Sequence variants of a minibinder against a GIY-YIG nuclease family protein

The target is a GIY-YIG nuclease family protein from Pseudomonadota, and the sequence used here may represent one domain of it.

Target sequence: MSDDLWWVYVLQCRGDRLYTGIARDPHARYQQHVSGKGARFTRAFPPEQLLASRAFATQSEALREEARIKRLSRPAKLALVSGWQAE

Starting sequence of the 93-residue minibinder: QLIEILKAAFEKIKEMLSEKLGENMTMTEAEDDDFIIVNENGDVKAYLNMDDDPPTFYLFSNSPEIQARFEAIKKKFEEEYGEDVASFQIVPQ

Structure prediction before any mutation:
Amino acid sequence: MSDDLWWVYVLQCRGDRLYTGIARDPHARYQQHVSGKGARFTRAFPPEQLLASRAFATQSEALREEARIKRLSRPAKLALVSGWQAE
Amino acid sequence: QLIEILKAAFEKIKEMLSEKLGENMTMTEAEDDDFIIVNENGDVKAYLNMDDDPPTFYLFSNSPEIQARFEAIKKKFEEEYGEDVASFQIVPQ
Repeated sequence: MSDDLWWVYVLQCRGDRLYTGIARDPHARYQQHVSGKGARFTRAFPPEQLLASRAFATQSEALREEARIKRLSRPAKLALVSGWQAE
Repeated sequence: QLIEILKAAFEKIKEMLSEKLGENMTMTEAEDDDFIIVNENGDVKAYLNMDDDPPTFYLFSNSPEIQARFEAIKKKFEEEYGEDVASFQIVPQ
């Protein structure tokens, strides 16, 4: 079904921190973060919630969007997340 | 120190992109110690992801000349630091 898609996702982490990543399956990746098998950031600041995710047709699109989101201010990230949740 | 070594290599990638594209490029720090190179329009041209294992330089270019220059930077980096310190990937557009 969606095996060809790449997802960009945003997590709420401990200390009111946000984490951005990409995955083929954002829910499975979220569980990896919860179990401490994710990233250095999410081991230091454990995930509390998967806020939103959005699919892209290619890895290139997802990587570019991940990079773009990572440079956004916190308010801009939250605005983007709110828009994804409304879709 | 690893982050300084990676940042210095990423600066070389930025300088190459500025030269070959004739554009002002900005390297900016992003969340989680990642670094991103953008042009004046905010288009992402390269990305250093520190969460990859090993850390990975991504190049977003279909230009054979830019790809060849990126490979040259990779080769020099690997000669100096070894092949297991970072990954270098060309991401097709």

Much of the target site is helical and comprises Q59, S60, L63, R64, E66, A67, R68, K70 and R71. Strand residues R17, Y19, T20 and I22, loop residue A39, and helical residues R40 and F41 complete it. All structures and binding outcomes described here are computed predictions, and none comes from an assay. Each round makes an edit to the best design so far, called the incumbent, and is judged against it.

Round 1 makes the edit Q93N at the binder's C-terminus, where the glutamine hydrogen-bonds to target R64. Predicted binding is unchanged, and the starting design remains the incumbent. Asparagine also bonds to R64, which suggests that the shorter amide serves equally well at this chain end.

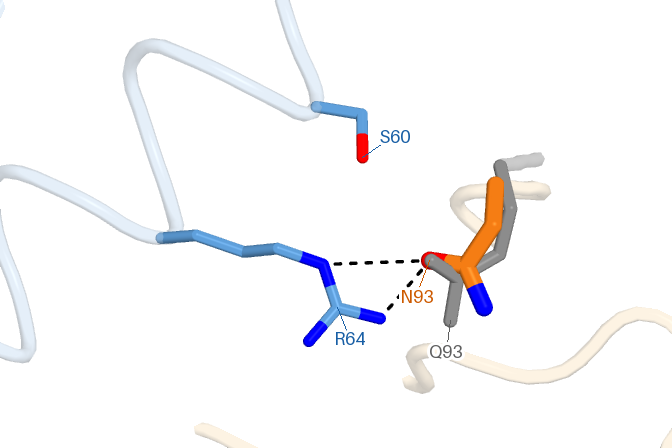
Q93N, with the old side chain in gray, the new one in orange, and target S60 and R64 in blue. Dashes in these pictures mark polar contacts in a single prediction; the text counts only contacts that most of the models share.

Round 2 tests V38R in the binder's second strand, where valine only grazes target R71. The edit reduces predicted binding and is dropped. No reliable bound structure emerges, so the new contacts are unknown. One plausible cause is that a long, positively charged side chain sits poorly beside a target arginine.

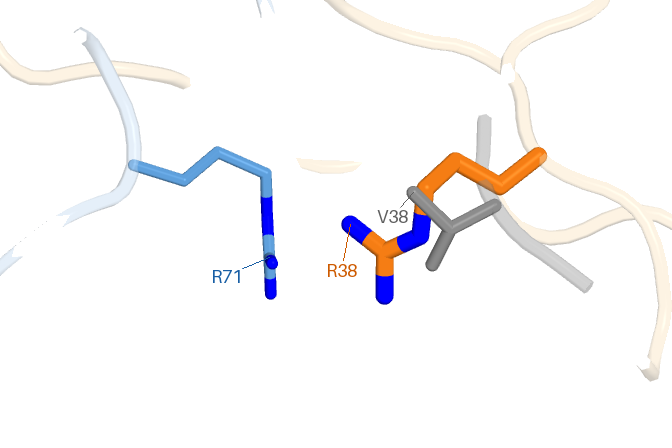
V38R, shown with target R71.

In round 3, M50S alters a binder loop residue whose backbone hydrogen-bonds to target R40. Predicted binding stays level, and methionine is retained. Serine makes the same backbone bond, so the methionine side chain probably contributes little.

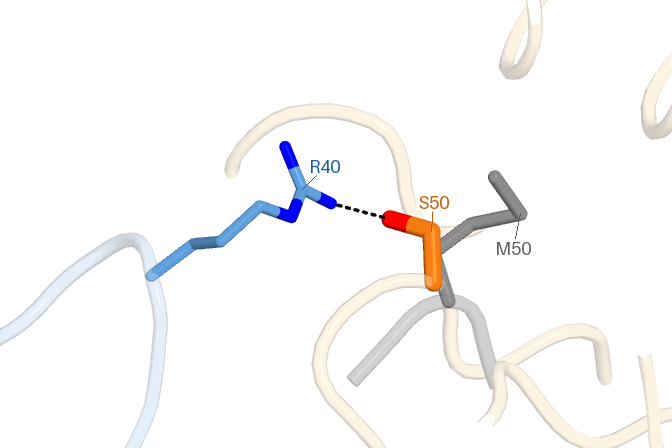
M50S, shown with target R40.

Round 4 introduces P92Y in the binder's terminal loop, where proline has marginal contact with target S60. There is no appreciable change in predicted binding, and the incumbent stands. Tyrosine is just as peripheral to S60, and its ring apparently finds no surface to rest against.

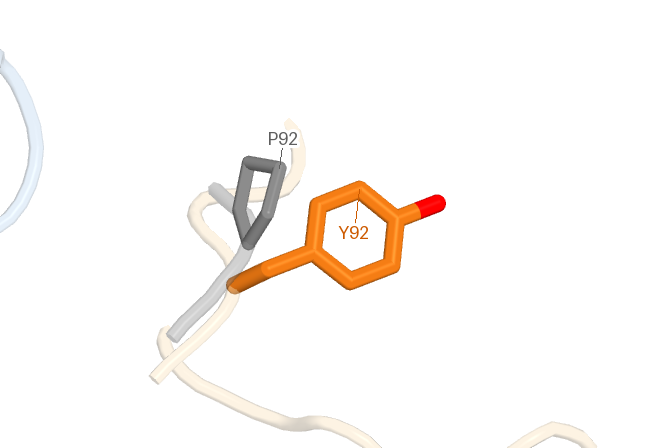
P92Y, with no target residue near enough to be drawn.

Round 5 returns to binder M50, with its backbone bond to target R40, and applies M50I. Predicted binding is unchanged, so the edit is not kept. Isoleucine only brushes R40, and the hydrogen bond from binder Q93 to target R64 also disappears. Neither bond seems essential in this design.

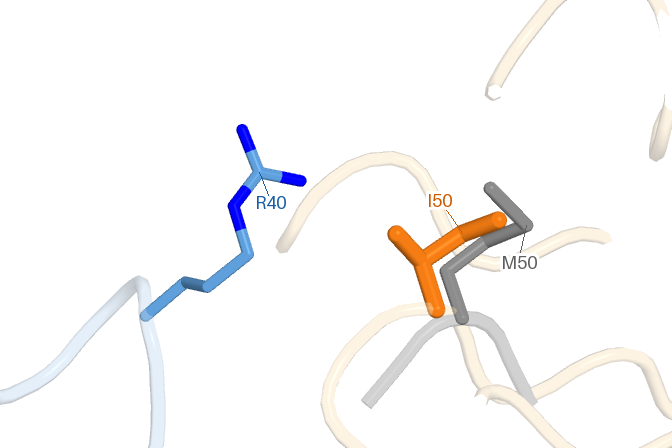
M50I, shown with target R40.

Round 6 makes Y58F in the binder's fourth strand, removing the hydroxyl from a tyrosine that lies against target L63. The variant matches the incumbent in predicted binding, and tyrosine stays. Phenylalanine covers L63 as well, implying that the ring supplies the useful contact.

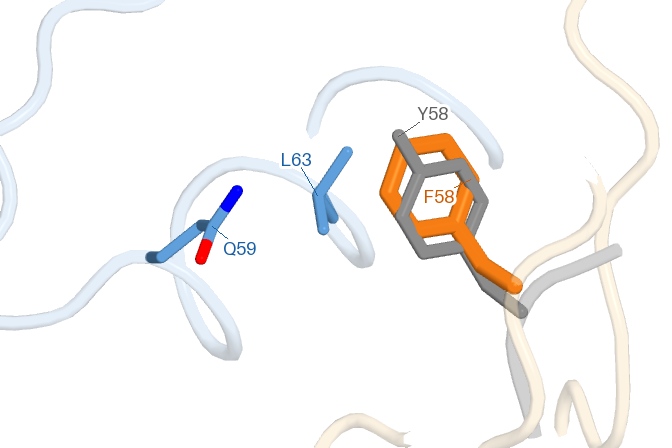
Y58F, shown with target Q59 and L63.

Round 7 tests N49K in the binder's third strand, where asparagine scarcely reaches target E66 and K70. Predicted binding is greatly improved, and this variant becomes the incumbent. The lysine lies along E66 and forms a salt bridge with it, while binder D32 gains a salt bridge to target K70. A polar side chain long enough to engage E66 is the likely benefit, and it appears to outweigh the nearby positive charge of K70.

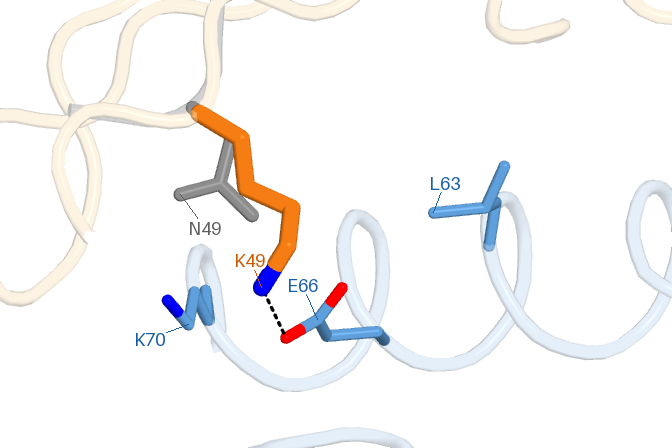
N49K, shown with target L63, E66 and K70.

In round 8, K49V replaces that lysine, the salt-bridge partner of target E66. The result is a large reduction in predicted binding, and K49 is retained. The variant cannot be placed on the target with confidence. Valine generally suits a strand, but it is short and nonpolar, so it presumably leaves the E66 carboxylate without a partner at this position.

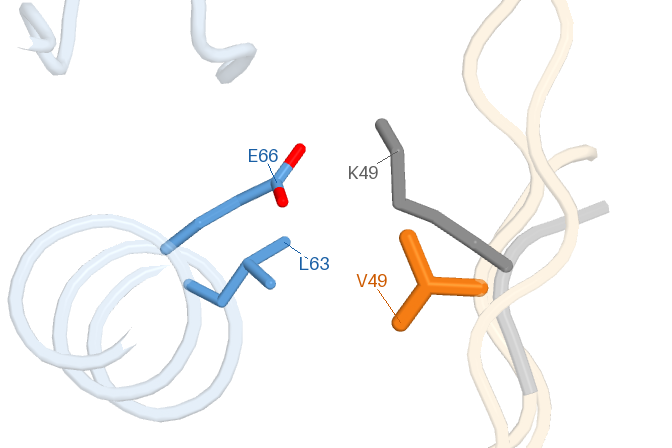
K49V, shown with target L63 and E66.

Round 9 applies E31L in a binder loop. The glutamate contacts target Y19, T20 and K70, hydrogen-bonds to the side chain and backbone of T20, shares a backbone hydrogen bond with K70, and pairs with the charge of target K77. Predicted binding is unchanged, and E31 stays. Leucine gives up these interactions for a faint contact with target F41, while binder V38 settles against target R71 and the backbone of binder P92 bonds to target S60. Binder K49 also no longer sits close to target K70. These shifts may compensate, or the glutamate's polar contacts may be worth less than they appear.

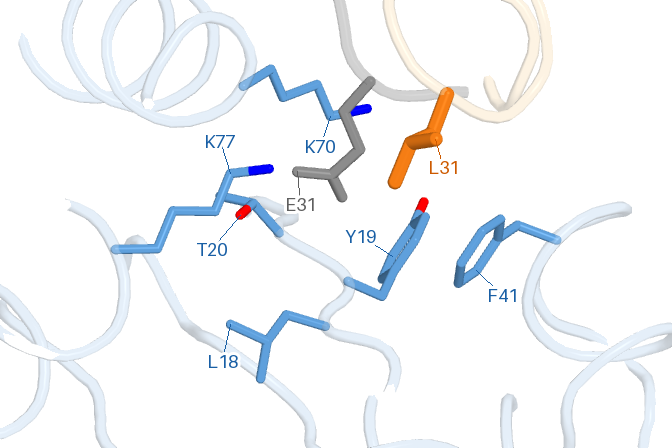
E31L, shown with target L18, Y19, T20, F41, K70 and K77.

Round 10 makes Y58S at the binder tyrosine that rests on target L63. Predicted binding is reduced, and the edit is discarded. Serine hardly reaches the leucine. Since phenylalanine is tolerated here, the likely cost is the loss of a broad hydrophobic surface over L63, which a hydroxyl alone cannot replace.

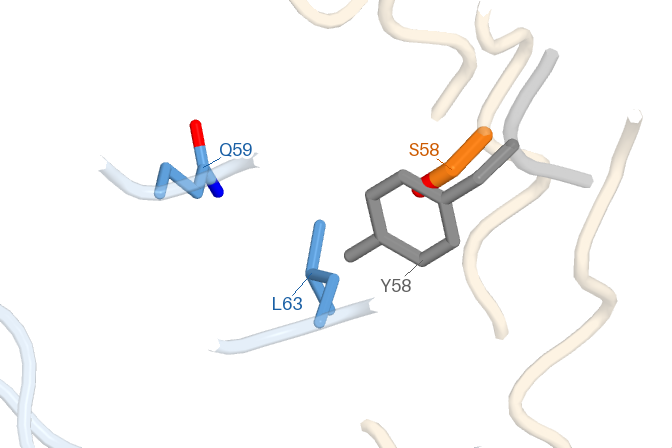
Y58S, shown with target Q59 and L63.

Round 11 tests D34S in the binder's second strand, where aspartate forms a salt bridge with target K70. The edit sharply reduces predicted binding, so D34 remains. There is no dependable model of this complex, but serine lacks the negative charge, and losing the pairing with K70 is the simplest interpretation.

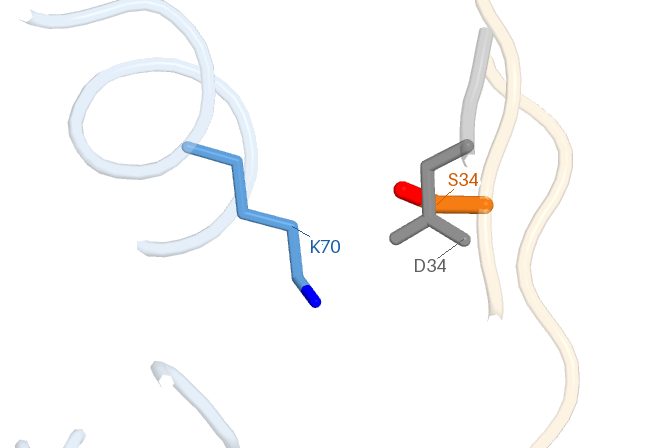
D34S, shown with target K70.

In round 12, D32W changes a binder loop aspartate that touches target Y19 and F41 and forms a salt bridge with target K70. Predicted binding holds steady, and the incumbent is kept. Tryptophan lies against target R17, Y19 and F41 and hydrogen-bonds to the backbone of target L18. Binder Y47 gains a hydrogen bond to K70, and binder K49 is no longer close to that like charge. The added contacts may roughly repay the lost salt bridge.

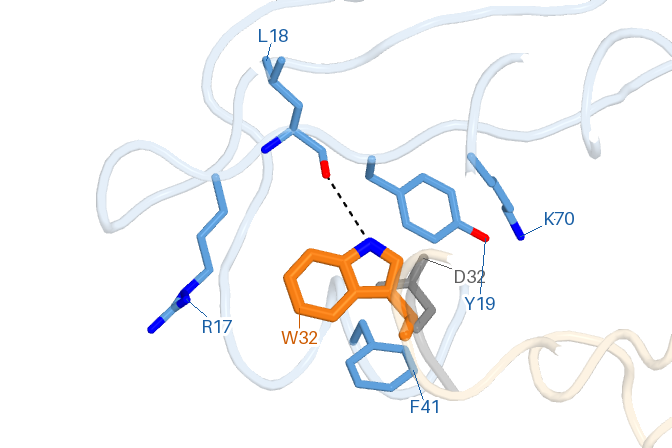
D32W, shown with target R17, L18, Y19, F41 and K70.

Round 13 introduces D51E in a binder loop, where aspartate hydrogen-bonds to target Y19 and fits against both Y19 and target A39. Predicted binding is greatly reduced, and the edit is rejected. No trustworthy bound arrangement is available to explain this. Because the charge is conserved, the extra methylene may misplace the carboxylate in a space suited to aspartate.

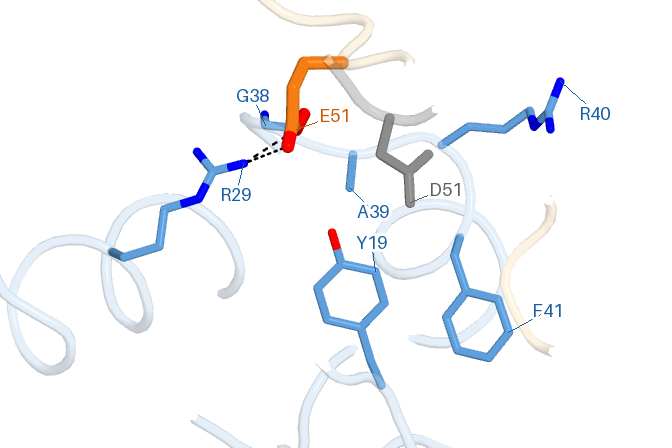
D51E, shown with target Y19, R29, G38, A39, R40 and F41.

Round 14 makes K49H at the binder lysine paired with target E66. Predicted binding is unchanged, and lysine stays in the incumbent. Histidine contacts E66 and hydrogen-bonds to it, and binder D51 gains a salt bridge with target R29. Taken with asparagine and valine, this suggests that position 49 needs to reach and bond to E66, although a full positive charge may be unnecessary.

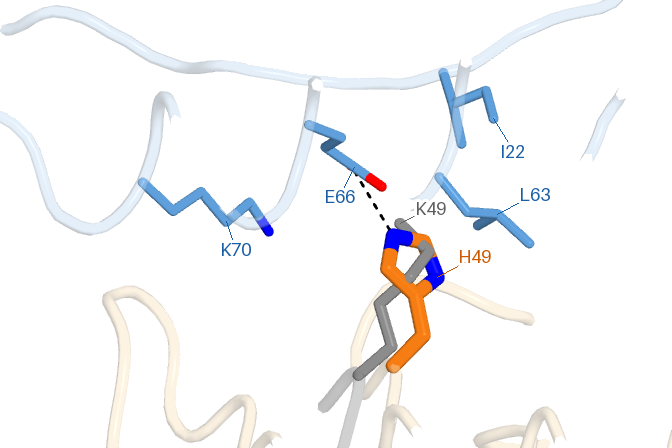
K49H, shown with target I22, L63, E66 and K70.

Round 15 tests V91M in the binder's fifth strand, where valine sits against target S60 and L63. The edit improves predicted binding and is carried forward, making N49K+V91M the incumbent. Methionine keeps those contacts and extends to target Q59. Binder P92 now rests on S60 and bonds to it through the backbone, and binder V44 meets target R64. The longer, flexible side chain probably lets this part of the binder fit the helix more closely.

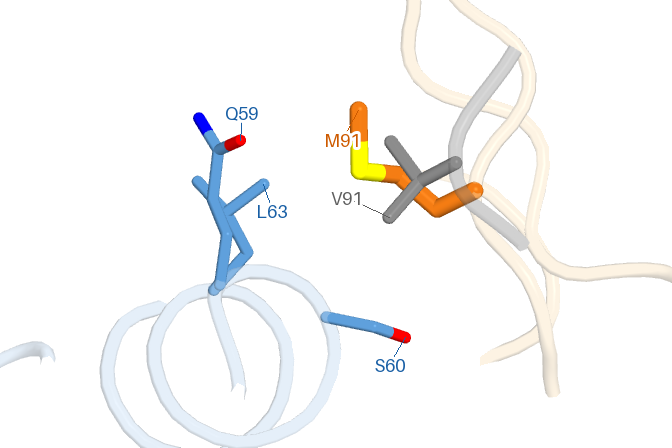
V91M, shown with target Q59, S60 and L63.

In round 16, D33G removes the side chain of an aspartate in the binder's second strand that has no consistent contact with the target. Predicted binding is improved by a large margin, and the edit joins the incumbent. Glycine itself only skims target R40. Binder E31 gains contact with target F41 and loses its hydrogen bonds to target T20 and K70, while binder D32 comes to lie against K70 and binder Y47 hydrogen-bonds to it. These contacts do not clearly explain the size of the effect. Glycine may permit a more favorable backbone shape, or relieve repulsion within the binder's acidic run from E31 to D34.

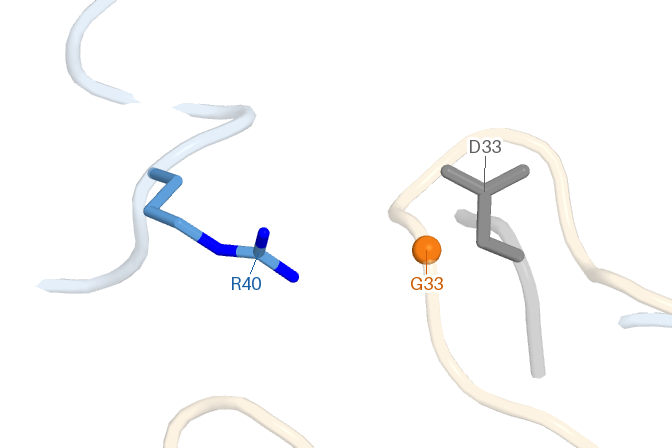
D33G, shown with target R40.

Round 17 applies E31L to this incumbent, in which the glutamate forms a salt bridge with target R17 and leans on target F41. Predicted binding is unchanged, and the edit is not adopted. Leucine loses the salt bridge and keeps only slight contact with F41. A neutral outcome in two different settings suggests that the glutamate's contacts are dispensable.

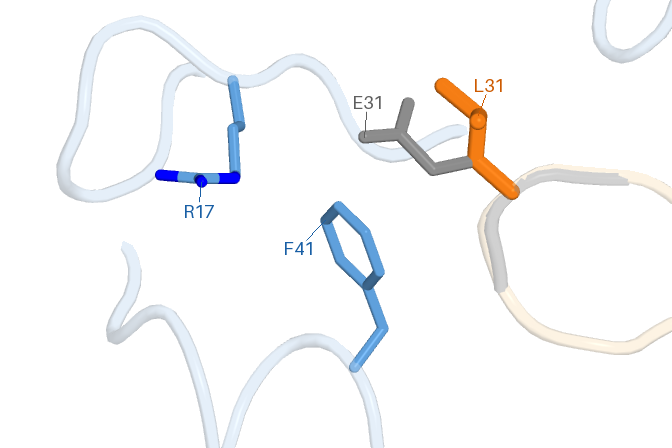
E31L, shown with target R17 and F41.

The best design overall is D33G+N49K+V91M. Its interface is modelled with confidence, and its predicted binding is greatly improved over the start.

Final sequence: QLIEILKAAFEKIKEMLSEKLGENMTMTEAEDGDFIIVNENGDVKAYLKMDDDPPTFYLFSNSPEIQARFEAIKKKFEEEYGEDVASFQIMPQ

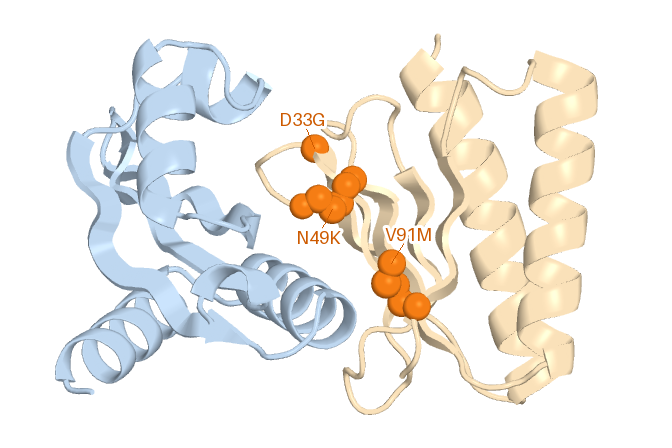
The final complex, with the target in pale blue, the binder in pale orange, and the side chains that differ from the start as orange spheres.

The predictions favor a binder that covers the nonpolar part of the target helix and supplies partners for the charged residues beside it. Binder position 49 is best served by a polar side chain that reaches target E66, either lysine or histidine, and position 34 by an aspartate facing target K70. Around target L63, the preference is for an aromatic ring at binder position 58 and methionine over valine at 91. Away from that helix, aspartate is favored at binder position 51, which meets target A39 and R40 in the final model, and glycine at 33. Binder I36, Y47 and F60 also line the helix, but no edit tests their importance.

The edits to avoid, by these predictions, are valine at binder position 49, serine at 34 or 58, glutamate at 51, and arginine at 38 beside target R71. Binder loop positions 31, 32, 50, 92 and 93 accept the substitutions tried with no clear change in predicted binding, even where the modelled contacts differ considerably.